# Fitting a helical minibinder to ThiS

Carboxylates are comfortable in water, while hydrocarbon side chains tend to hide from it. A binder facing both must cover the greasy groups without stranding the charges. That is the problem posed by ThiS, a sulfur carrier protein from Eubacteriales, where a run of glutamates lies beside nonpolar residues.

The target sequence: MKINGVQKTYADNISVSELLKQEGYLREQVAVELNEEIVSKDAYDTSLLKDSDVVEVVSFMGGGSR

The starting binder, 83 residues long: MTEKEILEILRKDRKIAAKMLRKFKRELEEHPEESEEIRIMIGIVAELHSPPGSPIEEVLEYFKNNPELAEQFAKDFKEVLAQ

This is the structural model for those sequences.
């Protein structure tokens, strides 16, 4: 699975919400793109990921200088 | 095209919304001095896909009070459509 351009390995069928948790993102502070489509926040818990997926996470809040 | 029509398209078309997010992510890297405005625009796209309710009227009220950001958002949308 590629996340923000970095190849990573996760268990099969993890959710977008689980990915965000493991990557250290707060779901309220990001927008998520899965395979060139935005993911609705109400679908984070039900959108399951596979090894071929491409995920982009864009933080728009939070206390960093990003 | 009206601001409401732009927001309705972005809410309905997940691919166009994703292209907007990519454009904004690239702009954060290229124009760090404008990062506050760019993050607000990312948040608008994110809110359009964050139930419950319809955030479009809330975003239109924000655009009314922030016309320069509204103009930039519409310009960015038109550029995404032109690609």
């Amino acid at each position: 699975m590629k996340i923000n351009g970095v190849q990573k390995t996760y268990a099969d069928n993890i959710s977008v919400s689980e990915l965000l948790k493991q990557e250290g993102y707060l779901r309220e502070q990001v927008a998520v793109e899965l395979n060139e489509e935005i993911v609705s926040k109400d679908a984070y818990d039900t959108s399951l990921l596979k090894d071929s997926d491409v995920v982009e996470v864009v933080s728009f809040m939070g206390g960093g200088s990003r | 095209m009206t601001e409401k029509e732009i927001l309705e398209i972005l809410r309905k078309d997940r691919k166009i919304a994703a292209k907007m997010l990519r454009k904004f992510k690239r702009e954060l890297e290229e124009h760090p001095e404008e990062s506050e405005e760019i993050r607000i625009m990312i948040g608008i796209v994110a809110e359009l896909h964050s139930p419950p309710g319809s955030p479009i009227e809330e975003v239109l009220e924000y655009f009314k009070n922030n016309p320069e950001l509204a103009e930039q958002f519409a310009k960015d949308f038109k550029e995404v459509l032109a690609q």

Nothing here is measured in a lab; structures and outcomes alike are computed. In the starting model, the binder's helix 2 lies along the target's Glu33, Glu36, Glu37 and Ile38 and reaches Glu56. Helix 3 meets the target's Val58 and Phe60, and the following loop touches its Lys41 and Asp42.

Each step mutates the reference, meaning the best binder so far, and is compared with it. The reference changes only when a step beats it.

## Helix 2 and the target's glutamates

What do K15R, F24H and L28K do together?

Prediction: Computed binding goes up. The binder's Lys15 only rested against the target's Glu37, whereas Arg15 forms salt bridges with Glu36 and Glu37, as suits a broad, positively charged guanidinium group. Leu28 had no lasting contact, but Lys28 hydrogen-bonds to the backbone of the target's Ser59. Position 24 stays off the interface, and the binder's Arg22 loses its packing on the target's Glu33 while keeping the salt bridge. The new polar contacts plausibly help, though no single mutation can take the credit. All three carry forward in the new reference.

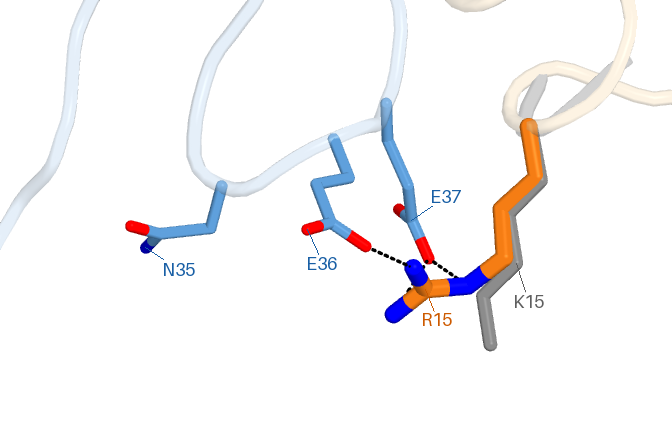
K15R near the target's Asn35, Glu36 and Glu37, with the old side chain gray, the new one orange and target residues blue. Throughout, dashed lines are the polar contacts of just the one model drawn; a bond that most other predictions lack is treated as absent in the text.

How does the binder respond to R22F, K25E and P51K?

Prediction: Predicted affinity falls sharply, and the complex has no reliable model. In the reference, the binder's Arg22 and Lys25 pair with the target's Glu33 and Glu56, and its Pro51 sits against the target's Asp42. Phenylalanine cannot form a salt bridge, and a glutamate at 25 would face a like charge, so lost charge pairing is a likely cause.

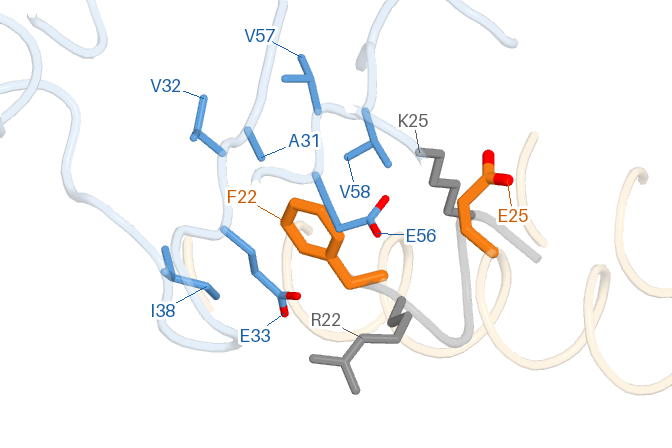
R22F and K25E with the target's Glu33, Glu56 and Val58.

## Helix 3 and the target's Phe60

What happens with G43I alone?

Prediction: The mutation is predicted to diminish binding. The binder's Gly43 only grazes the target's Phe60, while Ile43 packs against the ring. Extra contact is not automatically useful: a branched side chain may disturb how the helix settles here, though the contacts do not show why.

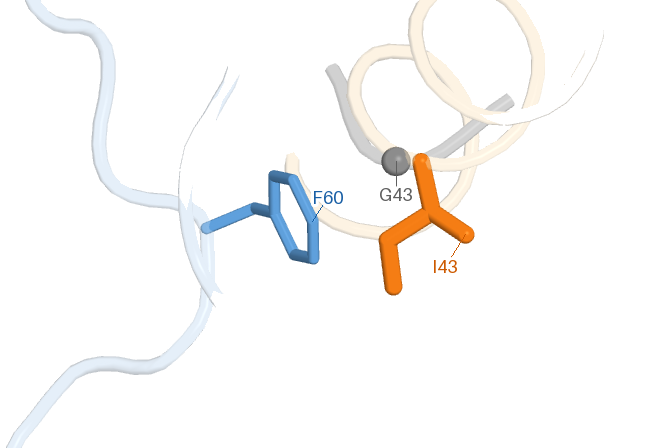
G43I beside the target's Phe60.

And the combination of E36P, R39A and I42V?

Prediction: This set is computed to be strongly unfavorable. The binder's Glu36 loses its hydrogen bond to the target's Ser65 on becoming proline, which can also distort a helix. The binder's Arg39 lay against the target's Phe60, which Ala39 hardly reaches. Val42 still touches the target's Val58 and Phe60, as Ile42 did. Thinner cover over the ring may contribute to the loss.

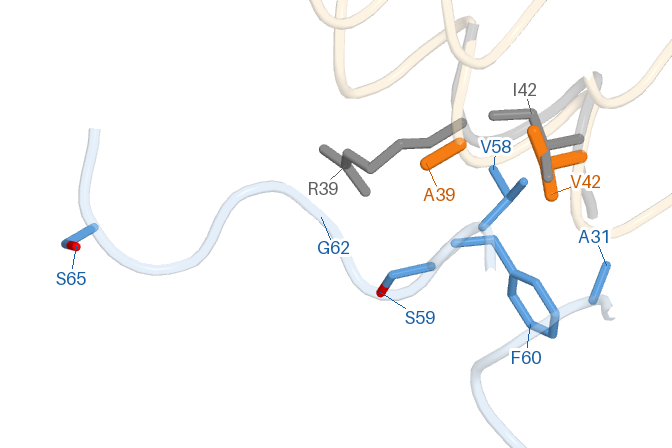
I42V and R39A with the target's Val58, Phe60 and Ser65.

## Around the target's Glu37 and Ile38

Where do R14H, K25T and S50W lead?

Prediction: Computed binding drops steeply, with no trustworthy placement of the binder. Its Arg14 had a salt bridge to the target's Glu37 and a backbone hydrogen bond to Ile38. Histidine is shorter and mostly uncharged, and threonine at 25 gives up the charge facing the target's Glu56. Tryptophan also adds bulk where the binder's Ser50 met the target's Lys41. Any of these could be responsible.

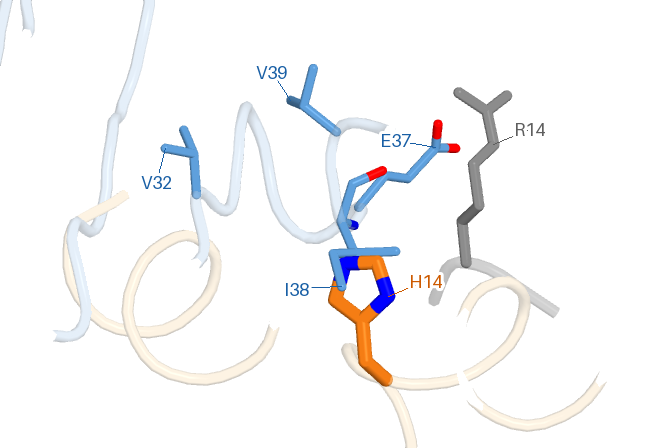
R14H, laid onto the reference pose, with the target's Glu37, Ile38 and Val39.

What if R14H comes with A18I and L21K?

Prediction: The trio is predicted to be highly deleterious, and the binding mode becomes uncertain. The binder's Ala18 nestles among the target's Glu33, Glu36 and Glu37, where isoleucine may not fit. Its Leu21 covers the target's Ala31 and Ile38, so lysine there would bring charge to a nonpolar patch, on top of the loss of Arg14.

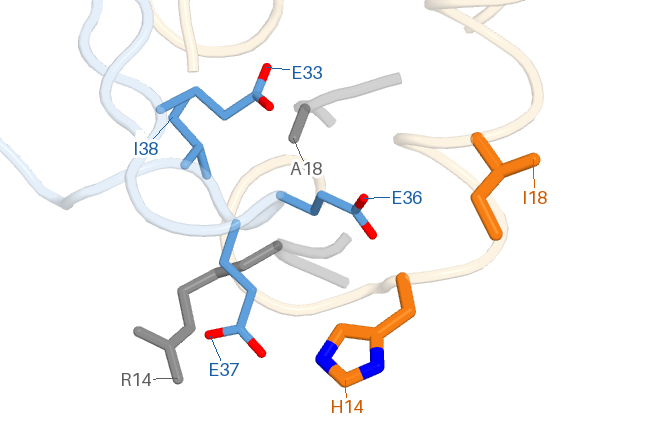
R14H and A18I, overlaid on the reference pose, with the target's Glu33, Glu36, Glu37 and Ile38.

How do R14I, L21V and E36I fare?

Prediction: Predicted affinity falls a long way, leaving no dependable complex to inspect. Isoleucines cannot reproduce the polar links from the binder's Arg14 to the target's Glu37, or from the binder's Glu36 to the target's Ser65. Valine keeps position 21 nonpolar but may be too short to cover the target's Ala31 and Ile38.

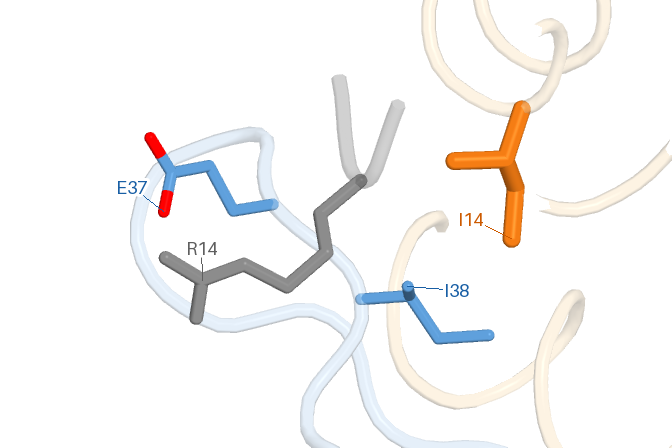
R14I, placed on the reference pose, beside the target's Glu37 and Ile38.

What comes of A18E, I40H and E47A?

Prediction: They are predicted to diminish binding greatly, and no convincing pose emerges. The binder's Ile40 and Glu47 have no persistent target contacts, so suspicion falls on position 18, where a larger, negative side chain would sit among the target's glutamates. Effects of the other two on the binder's fold remain possible.

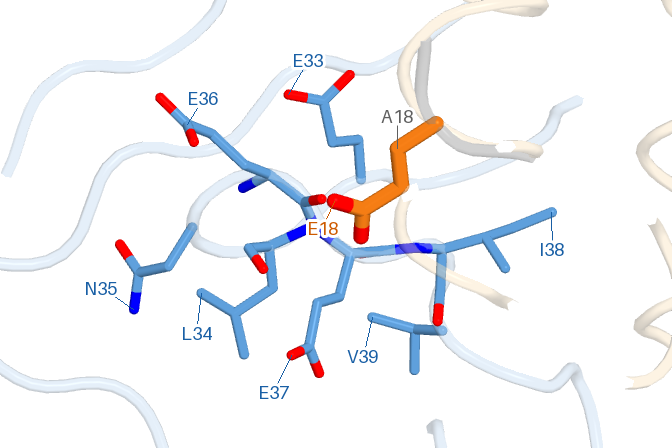
A18E, superimposed on the reference pose, among the target's Glu33, Glu36 and Glu37.

What is the effect of R14Q, R22K and K28L?

Prediction: Computed binding goes down. The binder's Gln14 keeps the packing on the target's Glu37 and Ile38 and adds hydrogen bonding to the Ile38 backbone, but the salt bridge is gone. Lys22 still pairs with the target's Glu33. Leu28 merely brushes the target's Ser59, without lysine's hydrogen bond. The pose can evidently survive without Arg14, and the lost polar links at 14 and 28 may explain the decline.

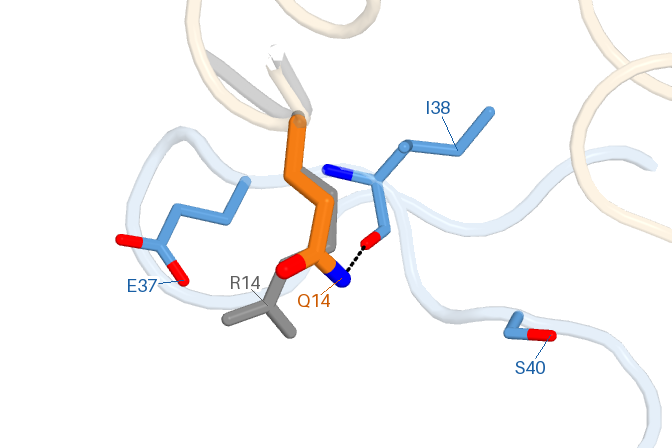
R14Q with the target's Glu37, Ile38 and Ser40.

What about R14S, A18S and H49Y?

Prediction: The combination is computed to be unfavorable. The binder's Ser14 retains only packing on the target's Glu37, and Arg15 loses its salt bridge to the target's Glu36. Ser18 is small enough to stay in place, hydrogen-bonding to the target's Glu33 and Glu36 backbone. Tyr49 keeps histidine's packing on the target's Ile38 and backbone bonds to Ser40 and Lys41, and adds packing on Ser40. The gains apparently do not cover the losses.

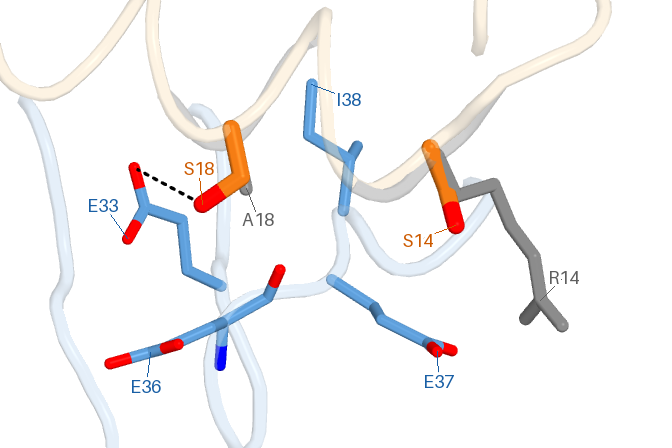
A18S and R14S with the target's Glu33, Glu36, Glu37 and Ile38.

How does the interface take R15E, I40Q and P51H?

Prediction: Predicted affinity drops substantially. Unlike Arg15, the binder's Glu15 holds no contact with the target's Glu36 or Glu37, consistent with repulsion, and Ala18 also loses touch with that Glu36. Gln40 gains only a glancing contact with the target's Phe60. His51 rests on the target's Lys41, whereas proline rested on Asp42. The charge reversal is the likeliest culprit, though it is not isolated.

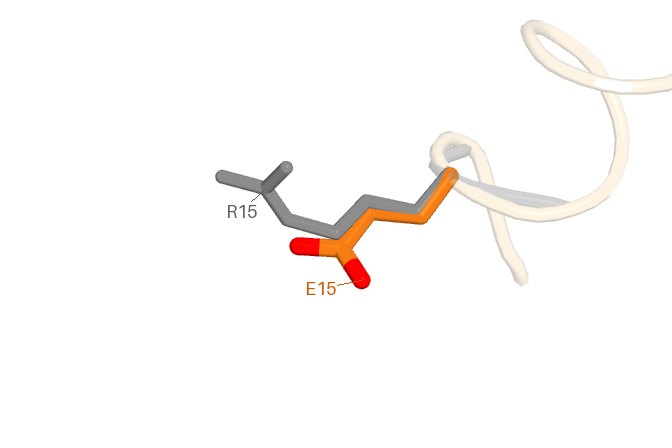
R15E, with the old binder laid onto the new pose and no target residue close enough to draw.

## The nonpolar patch from Ile38 to Val58 and Phe60

What follows from L21S, E36N and A46L?

Prediction: This step is predicted to be severely deleterious, with the binder's position unresolved. Serine would withdraw Leu21's hydrocarbon from the target's Ala31 and Ile38, while leucine could crowd the target's Phe60 where Ala46 fits. Asparagine also shortens the binder side chain that reached the target's Ser65.

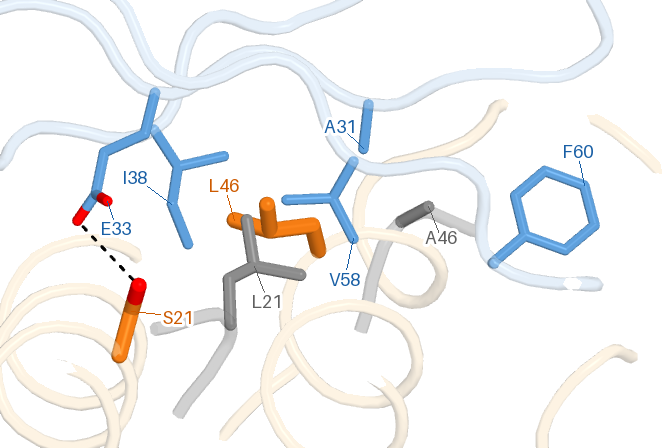
A46L and L21S with the target's Ala31, Ile38, Val58 and Phe60.

What do A17M, G43T and H49W bring?

Prediction: Computed binding goes far down, and the model settles on no credible arrangement. The binder's Ala17 and His49 both touch the target's Ile38, and its Gly43 skims the target's Phe60. Every replacement is larger, so crowding is a reasonable guess.

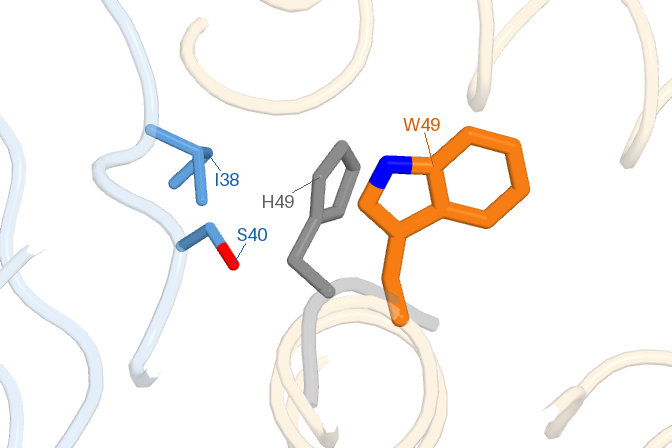
H49W beside the target's Ile38 and Ser40.

How do R14M, L21A and K25A compare with the reference?

Prediction: They are computed to be very unfavorable, and no pose can be trusted. The binder gives up the charges facing the target's Glu37 and Glu56, along with much of the side chain covering the target's Ala31 and Ile38. Their shares of the loss cannot be separated.

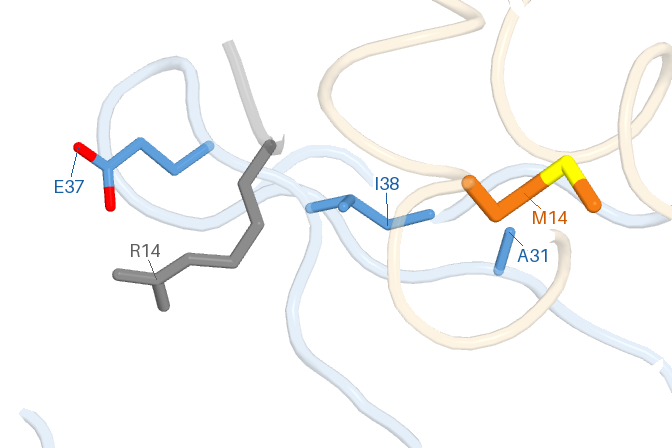
R14M, set on the reference pose, with the target's Ala31, Glu37 and Ile38.

What results from R14H, K28Q and I42F?

Prediction: Predicted affinity falls heavily, without a well-defined complex. The binder's Ile42 fits against the target's Val58 and Phe60, where a rigid ring may clash. Histidine again removes arginine's pairing with the target's Glu37, and glutamine may not reach the target's Ser59 backbone as Lys28 does.

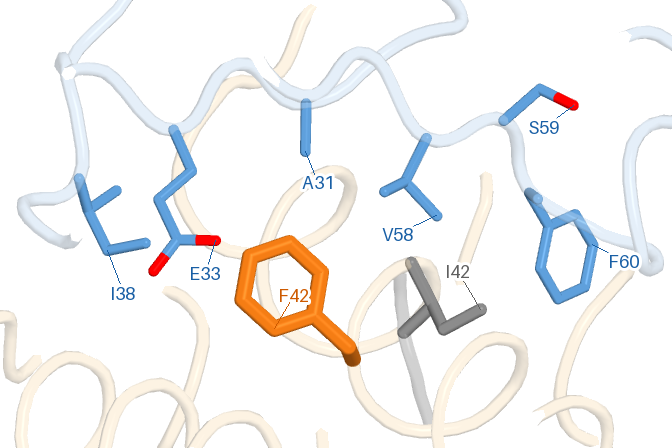
I42F with the target's Ile38, Val58, Ser59 and Phe60.

What does A17L do by itself?

Prediction: It is predicted to diminish binding drastically, leaving the docking uncertain. The binder's Ala17 packs directly on the target's Ile38. Leucine is just as nonpolar, so size is the probable problem, which also fits the earlier step containing A17M.

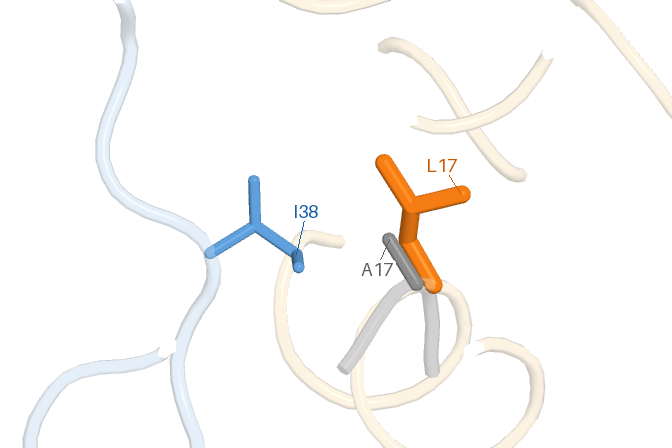
A17L next to the target's Ile38.

And K25L by itself?

Prediction: Computed binding declines steeply. The binder's Leu25 still packs on the target's Val58, but lacks lysine's hydrogen bond to Asn4 and salt bridge to Glu56. Other contacts go too: the binder's Leu21, Lys28 and Ile42 let go of the target's Ala31, Ser59 and Val58, respectively. Lysine's charged tip appears to anchor this whole region, in keeping with the steps that put glutamate, threonine or alanine here.

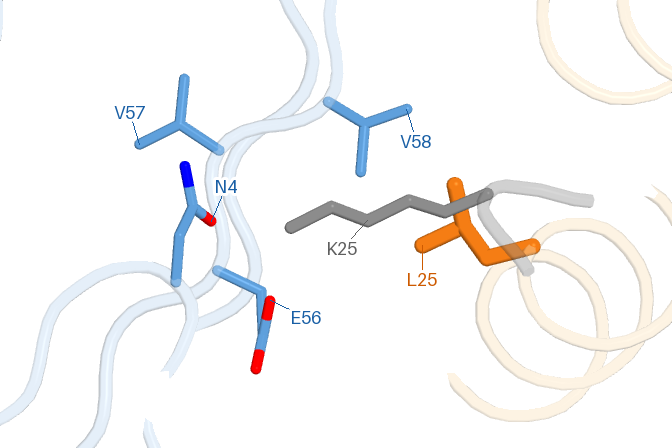
K25L with the target's Asn4, Glu56, Val57 and Val58.

## Helices 4 and 5

What does V59A do in helix 4?

Prediction: The mutation is predicted to boost binding. Neither valine nor alanine at this binder position has a steady contact with the target, so the contacts do not explain the gain. Alanine favors helices and might help the binder hold its shape. V59A joins the reference.

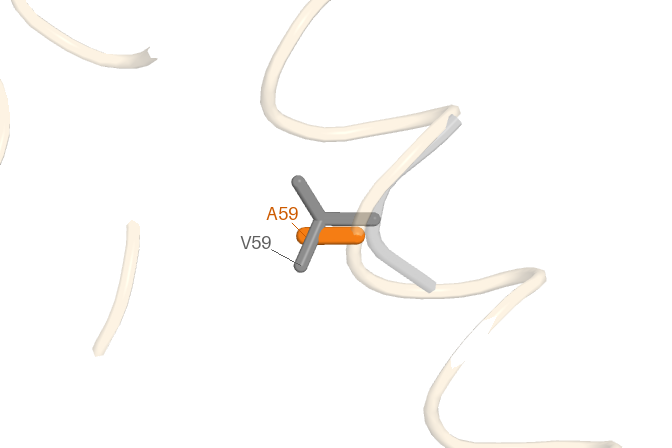
V59A, with no target residue near enough to be shown.

What does L69V do in helix 5?

Prediction: Predicted affinity falls. This binder position also stays clear of the target, before and after, so the contacts offer no reason. Valine's shorter, branched side chain might support the helix less well. Leu69 stays.

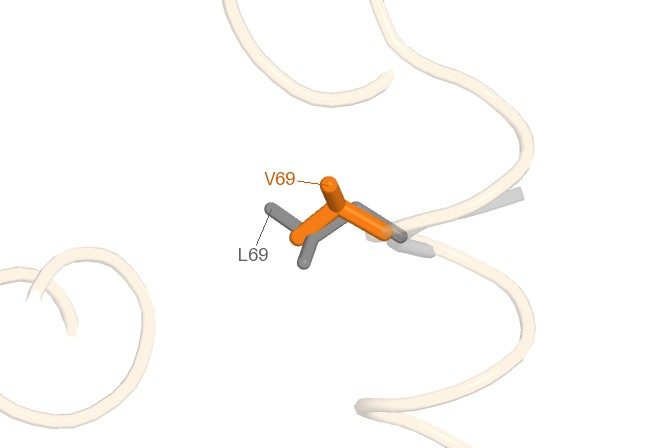
L69V, with no target residue within drawing range.

## What ThiS wants from a binder

The best design carries K15R, F24H, L28K and V59A. Its modelled interface is confident, and it is predicted to bind far better than the start.

The final sequence: MTEKEILEILRKDRRIAAKMLRKHKREKEEHPEESEEIRIMIGIVAELHSPPGSPIEEALEYFKNNPELAEQFAKDFKEVLAQ

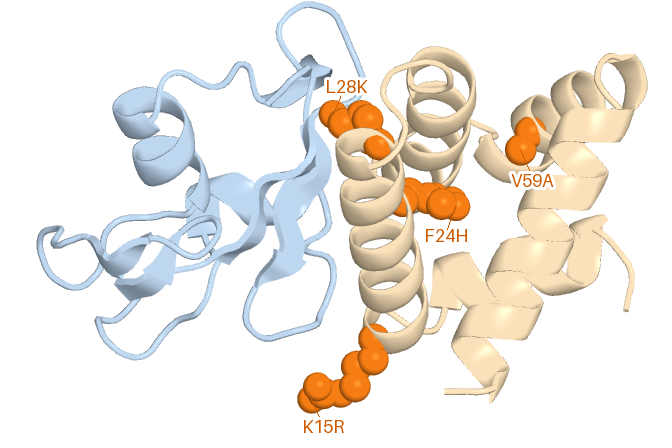
The final complex, with the target pale blue, the binder pale orange and side chains that differ from the start as orange spheres.

The predictions favor long, positive side chains along the binder's helix 2. Lys25 has the clearest support, reaching the target's Asn4, Glu56 and Val58 and, in the final model, the Val57 backbone. Arg14 and Arg15 both end up paired with the target's Glu37, Arg22 with Glu33, and Lys28 with the Ser59 backbone, though these were only changed in combinations.

They also favor a close nonpolar fit. The binder's Ala17 should stay small against the target's Ile38, and Gly43 is preferred beside Phe60. On less direct evidence, keep binder positions 18 and 46 small, Leu21 over the target's Ala31 and Ile38, Ile42 over Val58 and Phe60, and Arg39 against Phe60. The binder's His49 adds backbone bonds to the target's Ser40 and Lys41.

The models argue against acidic residues facing the target's glutamates, removing the charge at binder position 25, and adding bulk where the helices already sit close.